Interviewer: The target is a cupin domain-containing protein from Deinococcus malanensis: MTSGSWVGATTMLEDTYSGKVAPTEHDQQPWQHHPYWQVARRDLIGALAGAQHCELSEQQAEPGGYVPIHHHDVEEIITVLSGTLSVMMDGQYFEMHAPSSVLIRPGVEHGWRNKSMSSATFLVYFPAQDPVSHWREPKARFEATSPQSELDSGLVACQLEFVRLERSLAG

The starting nanobody, numbered sequentially, is: QVQLQESGGGLVQAGGSLRLSCKASGISVDDSKVTWYRQAPGKERELVALIFVDGERNTVDSVKGRFTISRDNVQNTVYLEMNNLKPEDTAVYYCNAVSHERAKQYWGQGTQVTVSS

Structure prediction before any mutation:
Amino acid sequence: MTSGSWVGATTMLEDTYSGKVAPTEHDQQPWQHHPYWQVARRDLIGALAGAQHCELSEQQAEPGGYVPIHHHDVEEIITVLSGTLSVMMDGQYFEMHAPSSVLIRPGVEHGWRNKSMSSATFLVYFPAQDPVSHWREPKARFEATSPQSELDSGLVACQLEFVRLERSLAG
Amino acid sequence: QVQLQESGGGLVQAGGSLRLSCKASGISVDDSKVTWYRQAPGKERELVALIFVDGERNTVDSVKGRFTISRDNVQNTVYLEMNNLKPEDTAVYYCNAVSHERAKQYWGQGTQVTVSS
Repeated sequence: MTSGSWVGATTMLEDTYSGKVAPTEHDQQPWQHHPYWQVARRDLIGALAGAQHCELSEQQAEPGGYVPIHHHDVEEIITVLSGTLSVMMDGQYFEMHAPSSVLIRPGVEHGWRNKSMSSATFLVYFPAQDPVSHWREPKARFEATSPQSELDSGLVACQLEFVRLERSLAG
Repeated sequence: QVQLQESGGGLVQAGGSLRLSCKASGISVDDSKVTWYRQAPGKERELVALIFVDGERNTVDSVKGRFTISRDNVQNTVYLEMNNLKPEDTAVYYCNAVSHERAKQYWGQGTQVTVSS
């Protein structure tokens, strides 16, 4: 890019861009742990960072960690930063080795697990905030304990079940 | 109620062998992801081996070729076969089961393995 010469773009950014302008330090974001998937997530870019139409999170899967089969109404990009992720996508199985990315199109059923003996770290990008997850199987357990109106906010309920696993691992 | 009970630990000389058992009740091991962990005094609990519901399995590099995880659905038990034991393998060994039927994880109380040099 040309250095220092963008006059019109800079003016438009100041006029229309009122979000957070500082980088998000990943290590300062709190981890949320799922009670039994053995997966943690932390929010990097979303409403608090000034995003209006997208979100980015970092996730960490311990050995044996997984996310059940589901789909979204928007695209999803997964980028593996370290380790290996075993993915099912629309009936096809493959391994993602760092560094790699995959596009998951709207409506495509998918899930993943960490079959390796090392942690896997990956980014999850959505071109929407708080996208709905349509779970195929394990969602029945959430539905059995939730009012009907909470089915429309299943992503929020799923996020709230990311609790710390410290007590269960201390066993 | 659900219970995991480890057994088979004990004192063994370096180079020896032990077979740990994790017997489940209240859940089926063939519907569970079962993992062996170990914890030496003053150290963090560490993963040793795991077996998925579909029977796929793995072991950590430090015990590769020496430890084997297996499952017996008739006895409702998961085993850890430990060969060529070293003093560094001394720890309390715990089994963990993630039951798909119950949507929950469970822990045993552990069994001590002591390897003398």

Designer: All structures and outcomes here are computed predictions, unconfirmed by experiment.

Interviewer: Do the binder mutations Phe52Leu, Asp54Leu, Thr59His and Gln105Leu together strengthen or weaken binding?

Designer: They are predicted to weaken it greatly. Originally, Phe52 in CDR2 rests against target Gly64, Arg113 and Lys115, and Asp54 forms a salt bridge with that arginine. Thr59 grazes target Met117, while Gln105 in CDR3 hydrogen-bonds to target Pro35's backbone. The mutant has no reliable pose, and no single mutation can be blamed.

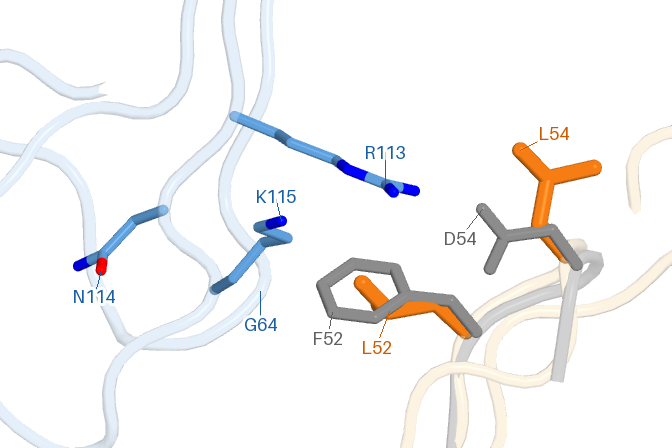
Asp54Leu and Phe52Leu are overlaid on the earlier pose, with old side chains gray, new ones orange, and target Gly64, Arg113 and Lys115 blue. Each close-up shows one of several predicted models, with close polar atoms joined by dashes; the text follows the consensus of the predictions, so the two can differ.

Interviewer: Do Leu50Ile, Asp54Glu, Asn58Ser and Val98Leu raise, lower or preserve binding?

Designer: They lower predicted binding sharply. Leu50 and Asn58 normally lie against target Met117, and Val98 against target Tyr36. The chemistry changes little, yet no convincing pose emerges, suggesting that shape and reach matter.

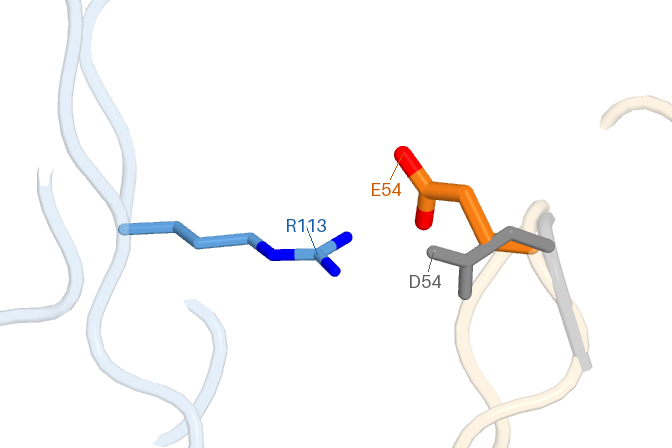
Asp54Glu is overlaid beside target Arg113.

Interviewer: Should I prioritize Phe52Ile alone?

Designer: No, predicted binding falls steeply, and the pose becomes uncertain. Isoleucine is hydrophobic too, but probably cannot reproduce a flat ring's fit against target Gly64, Arg113 and Lys115.

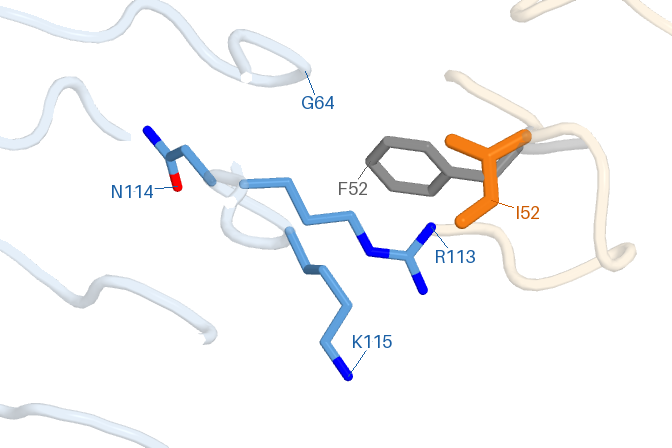
Phe52Ile is overlaid near target Gly64, Arg113 and Lys115.

Interviewer: Where does Phe52Tyr with Gln105Lys stand against the best design so far?

Designer: Far behind in predicted binding, with no dependable pose. Tyrosine's hydroxyl may not fit where Phe52 sits, or lysine may forfeit the bond to target Pro35.

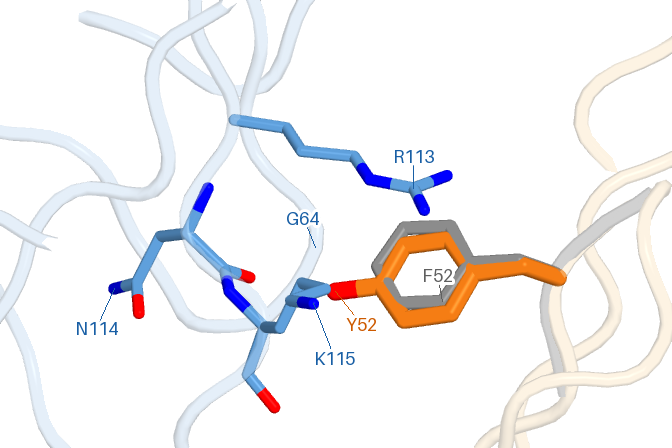
Phe52Tyr is overlaid near target Gly64, Arg113 and Lys115.

Interviewer: What is the effect of Leu50Asp with Asn58Asp?

Designer: Negative, and strongly so in the prediction. Both original residues contact target Met117, and Asn58 also hydrogen-bonds to target Lys115's backbone. The mutant cannot be placed reliably, plausibly because burying two carboxylates beside methionine is costly.

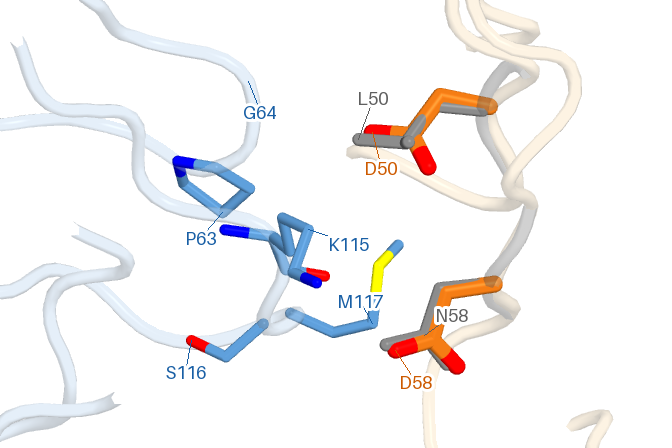
Asn58Asp and Leu50Asp are overlaid near target Pro63, Lys115 and Met117.

Interviewer: Does Asp54His strengthen or weaken binding?

Designer: It is predicted to weaken it severely, leaving no trustworthy pose. Histidine is bulkier and mostly neutral, so losing the salt bridge to target Arg113 is a likely cause.

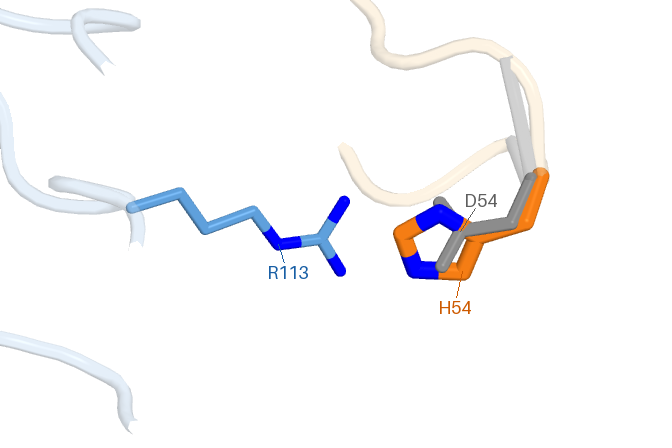
Asp54His is overlaid beside target Arg113.

Interviewer: Does Lys33Asn raise, lower or preserve binding?

Designer: It raises predicted binding and is carried forward. Lys33 in CDR1 hydrogen-bonds to target Gln38 and the backbone of target Gly64, whereas asparagine only brushes target Gly64 and Tyr66. Those losses don't explain a gain, but the pose also shifts: binder Leu50 now meets target Pro63, and binder Gln105 reaches target Tyr36 and Gln38. Perhaps the shorter side chain lets the binder settle better.

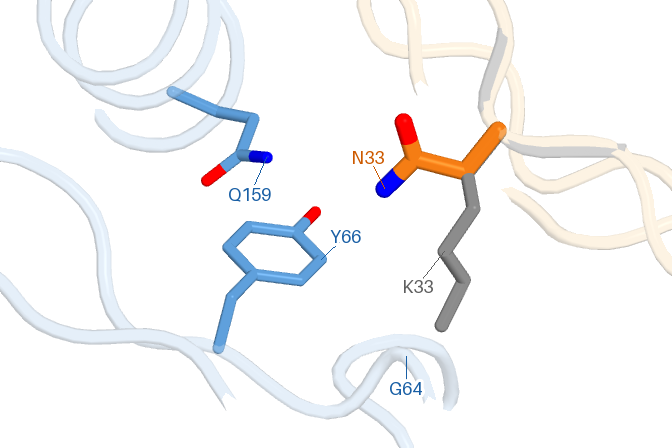
Lys33Asn appears with target Gly64, Tyr66 and Gln159.

Interviewer: Should I prioritize adding Leu50Arg, Phe52Ile, Gly55Leu and Thr59Val?

Designer: No, expected binding drops heavily, with no credible pose. This repeats the damaging Phe52Ile and puts a charge where leucine meets the nonpolar target residues Pro63 and Met117. Gly55 and Thr59 have little or no contact to lose.

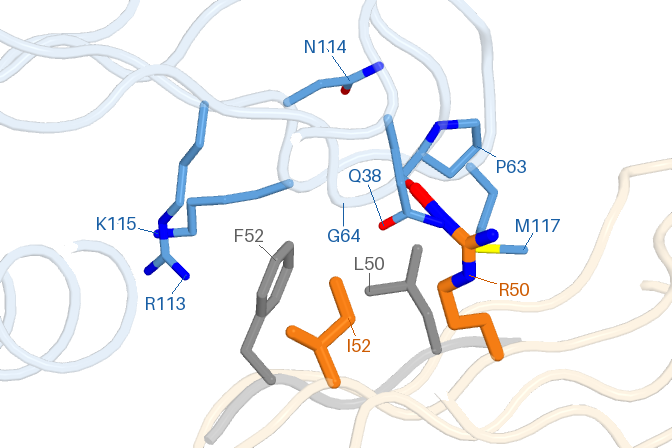
Leu50Arg and Phe52Ile appear with target Pro63, Gly64, Arg113 and Met117.

Interviewer: Where does Asn96Gln with His100Trp stand?

Designer: Far behind the best design so far, by prediction. Either residue at 96 just grazes target Gln38. His100 lightly touches target Tyr66 and Phe142, while tryptophan presses against target Tyr66 and Leu160. That added packing leaves the loss unexplained.

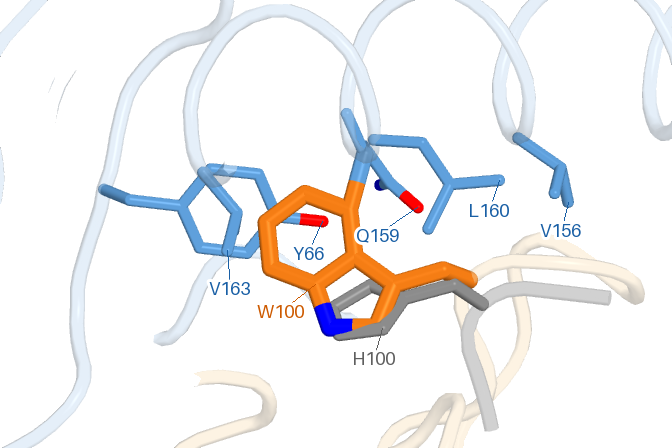
His100Trp appears with target Tyr66, Val156 and Leu160.

Interviewer: Briefly, what is the effect of Phe52Ile, Thr59Ser, His100Leu and Ala103His?

Designer: Very negative for predicted binding, and the pose is unresolved. Histidine adds bulk where Ala103 meets target Tyr36, but Phe52Ile is already harmful alone, so this says little about the other mutations.

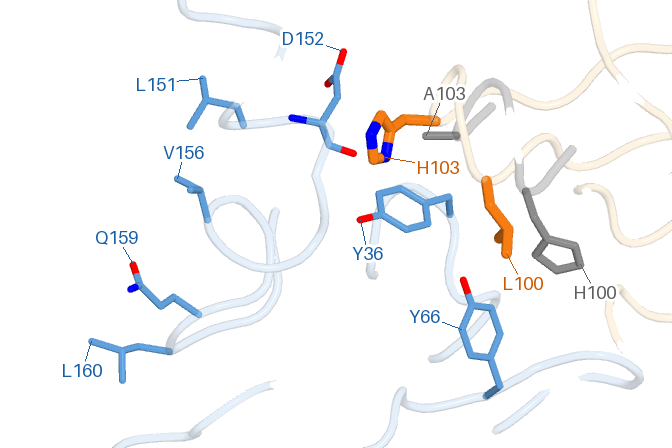
Ala103His and His100Leu appear with target Tyr36 and Tyr66.

Interviewer: Does Asp30Ser with Gln105Arg strengthen or weaken binding?

Designer: Neither; predicted binding stays about the same, and the pair is not kept. Position 30 has no stable target contact either way. Arg105 lies against target Tyr36 and Gln38 but gives up glutamine's hydrogen bonds to target Pro35 and Gln38, possibly an even trade.

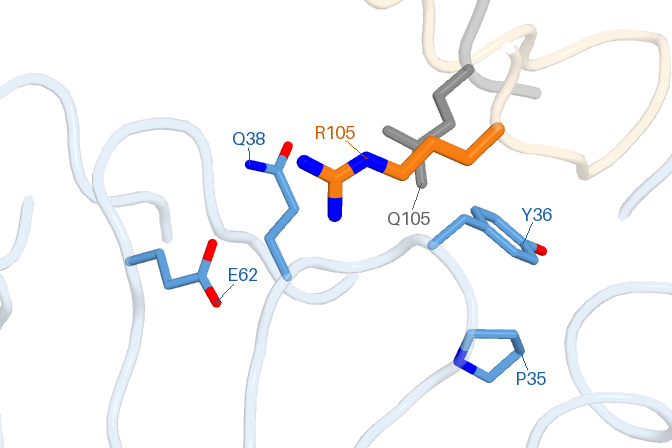
Gln105Arg appears with target Pro35, Tyr36 and Gln38.

Interviewer: Does Ala103Arg with Lys104Gly raise, lower or preserve binding?

Designer: It raises computed binding, and both mutations join Lys33Asn. Position 103 still rests on target Tyr36, and 104 still skims it, while binder Val98 gains contact with target Gln38. Arginine may offer the tyrosine ring more surface, or glycine may let CDR3 adjust; their contributions cannot be separated.

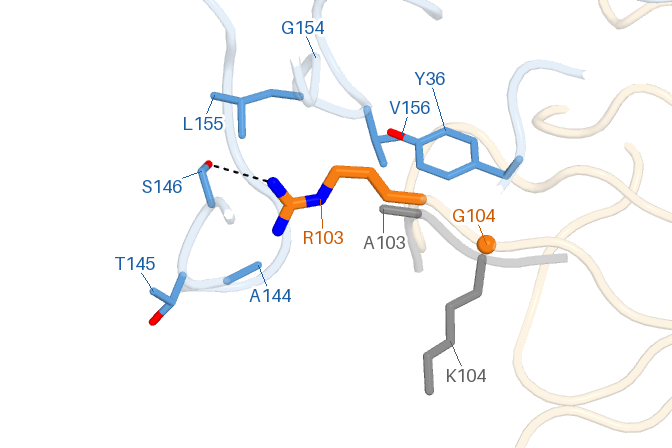
Ala103Arg and Lys104Gly appear with target Tyr36, Thr145 and Leu155.

Interviewer: Should I prioritize Phe52Gln, Asp54Asn, Thr59Glu and Gly104Arg?

Designer: No, predicted binding plunges, and no clear pose remains. The mutant loses both the ring and the charge that engage target Arg113, probably enough regardless of the new charges at 59 and 104.

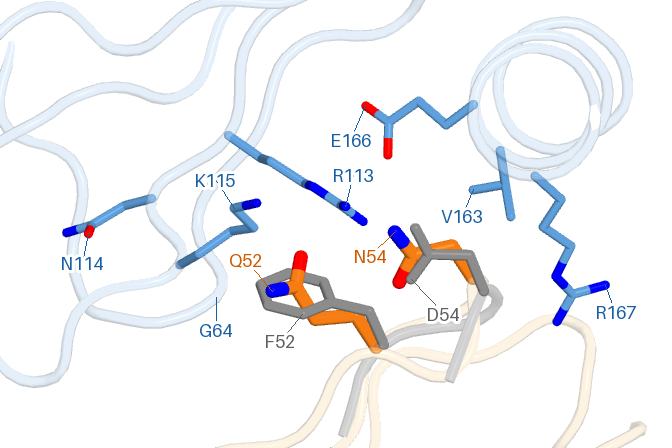
Phe52Gln and Asp54Asn are overlaid near target Gly64, Arg113 and Lys115.

Interviewer: Where does Asn58Arg stand against the best design so far?

Designer: Behind it in modelled binding. Arginine keeps the contact with target Met117 and the backbone bond to target Lys115, but brings positive charge near that lysine. Repulsion may explain the shifted pose. Binder Asn33 gains a bond to target Gly64's backbone, but binder Leu50, Phe52 and Glu56 lose packing against target Met117, Arg113 and Lys115, respectively.

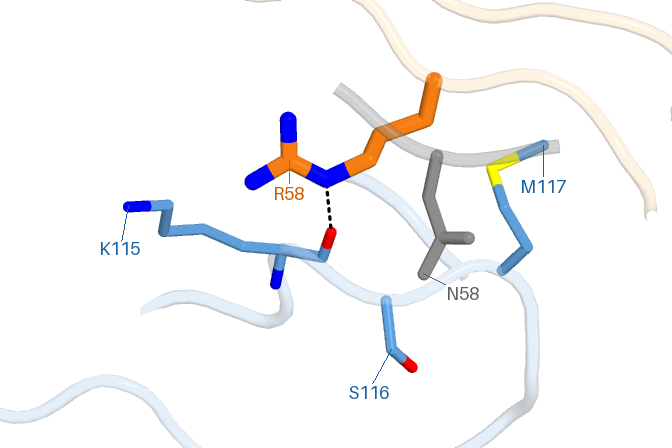
Asn58Arg appears with target Lys115, Ser116 and Met117.

Interviewer: What is the effect of Asp30Asn, Phe52Tyr, Arg102Asp and Gln105Asn?

Designer: Negative, by a wide predicted margin, with no reliable pose. Asp30 and Arg102 make no lasting target contact, so suspicion falls on the added hydroxyl at 52 or the shorter reach from 105 toward target Pro35 and Tyr36. Neither is isolated.

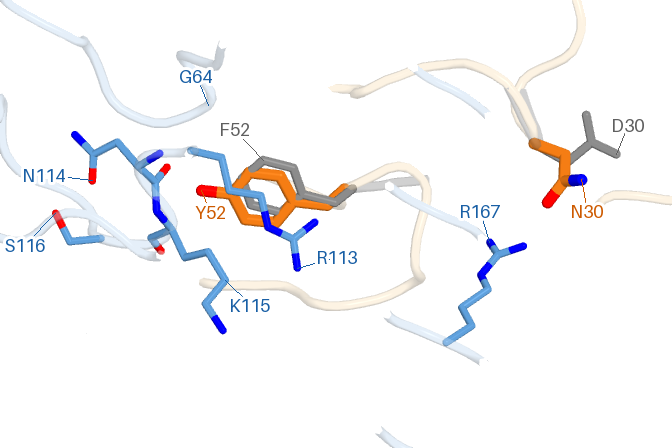
Phe52Tyr and Asp30Asn are overlaid with target Gly64, Arg113 and Lys115.

Interviewer: Do Ser28Leu, Val53Thr, His100Asp and Gln105Arg strengthen or weaken binding?

Designer: They are predicted to strengthen it, and all are kept. Positions 28 and 53 lack consistent target contacts before and after. His100 by now packs against and hydrogen-bonds to target Tyr66; aspartate does both and adds a hydrogen bond to target Trp37. Arg105 stays on target Tyr36, exchanging the bond to target Pro35 for packing against target Gln38. The extra bond from Asp100 is a plausible contributor, but the gain belongs to the set.

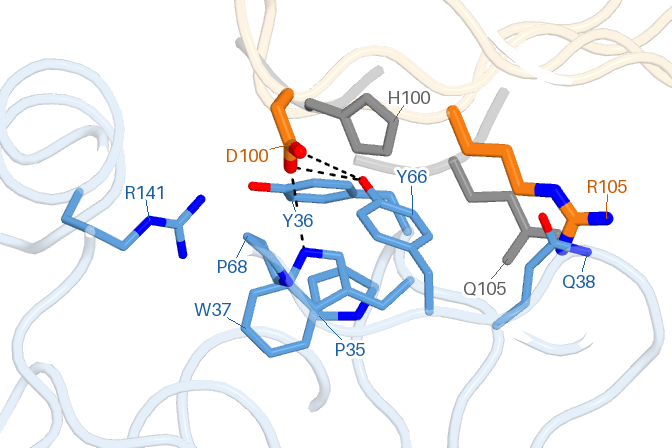
His100Asp and Gln105Arg appear with target Tyr36, Trp37, Gln38 and Tyr66.

Interviewer: Which design is best overall?

Designer: The one combining Ser28Leu, Lys33Asn, Val53Thr, His100Asp, Ala103Arg, Lys104Gly and Gln105Arg, predicted to bind far better than the start: QVQLQESGGGLVQAGGSLRLSCKASGILVDDSNVTWYRQAPGKERELVALIFTDGERNTVDSVKGRFTISRDNVQNTVYLEMNNLKPEDTAVYYCNAVSDERRGRYWGQGTQVTVSS

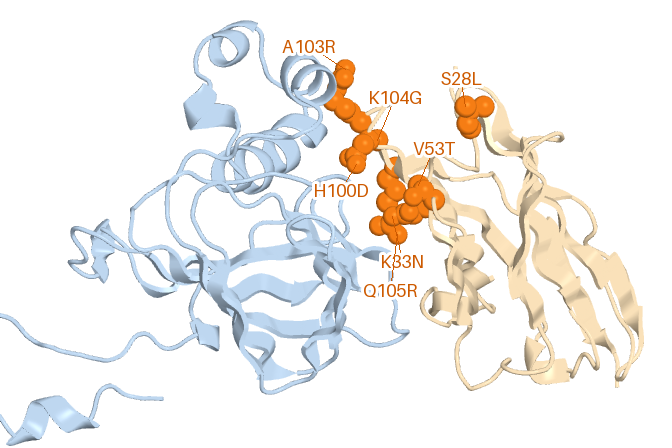
The final complex shows the target in pale blue and the binder in pale orange, with mutated side chains as orange spheres.

Interviewer: What does this target want from a binder?

Designer: The predictions favor preserving the CDR2 contacts: Phe52 against target Gly64, Arg113 and Lys115, with acidic Asp54 and Glu56 pairing with that arginine and lysine. Around target Met117 they favor uncharged binder residues, namely Leu47, Leu50, Val60 and Asn58, which also bonds to the target backbone. At binder position 33, asparagine is preferred to lysine.

CDR3 appears more adaptable. The favored combination places Val98 against target Tyr36 and Tyr66, a small hydrogen-bond acceptor, Asp100, by target Trp37 and Tyr66, and Arg103 and Arg105 on target Tyr36, with glycine between them.

The predictions argue against isoleucine at 52, histidine at 54 and arginine at 58, each harmful alone. Other replacements of Phe52 or Asp54, charges at 50 and tryptophan at 100 also look risky, though that evidence comes only from combined mutations.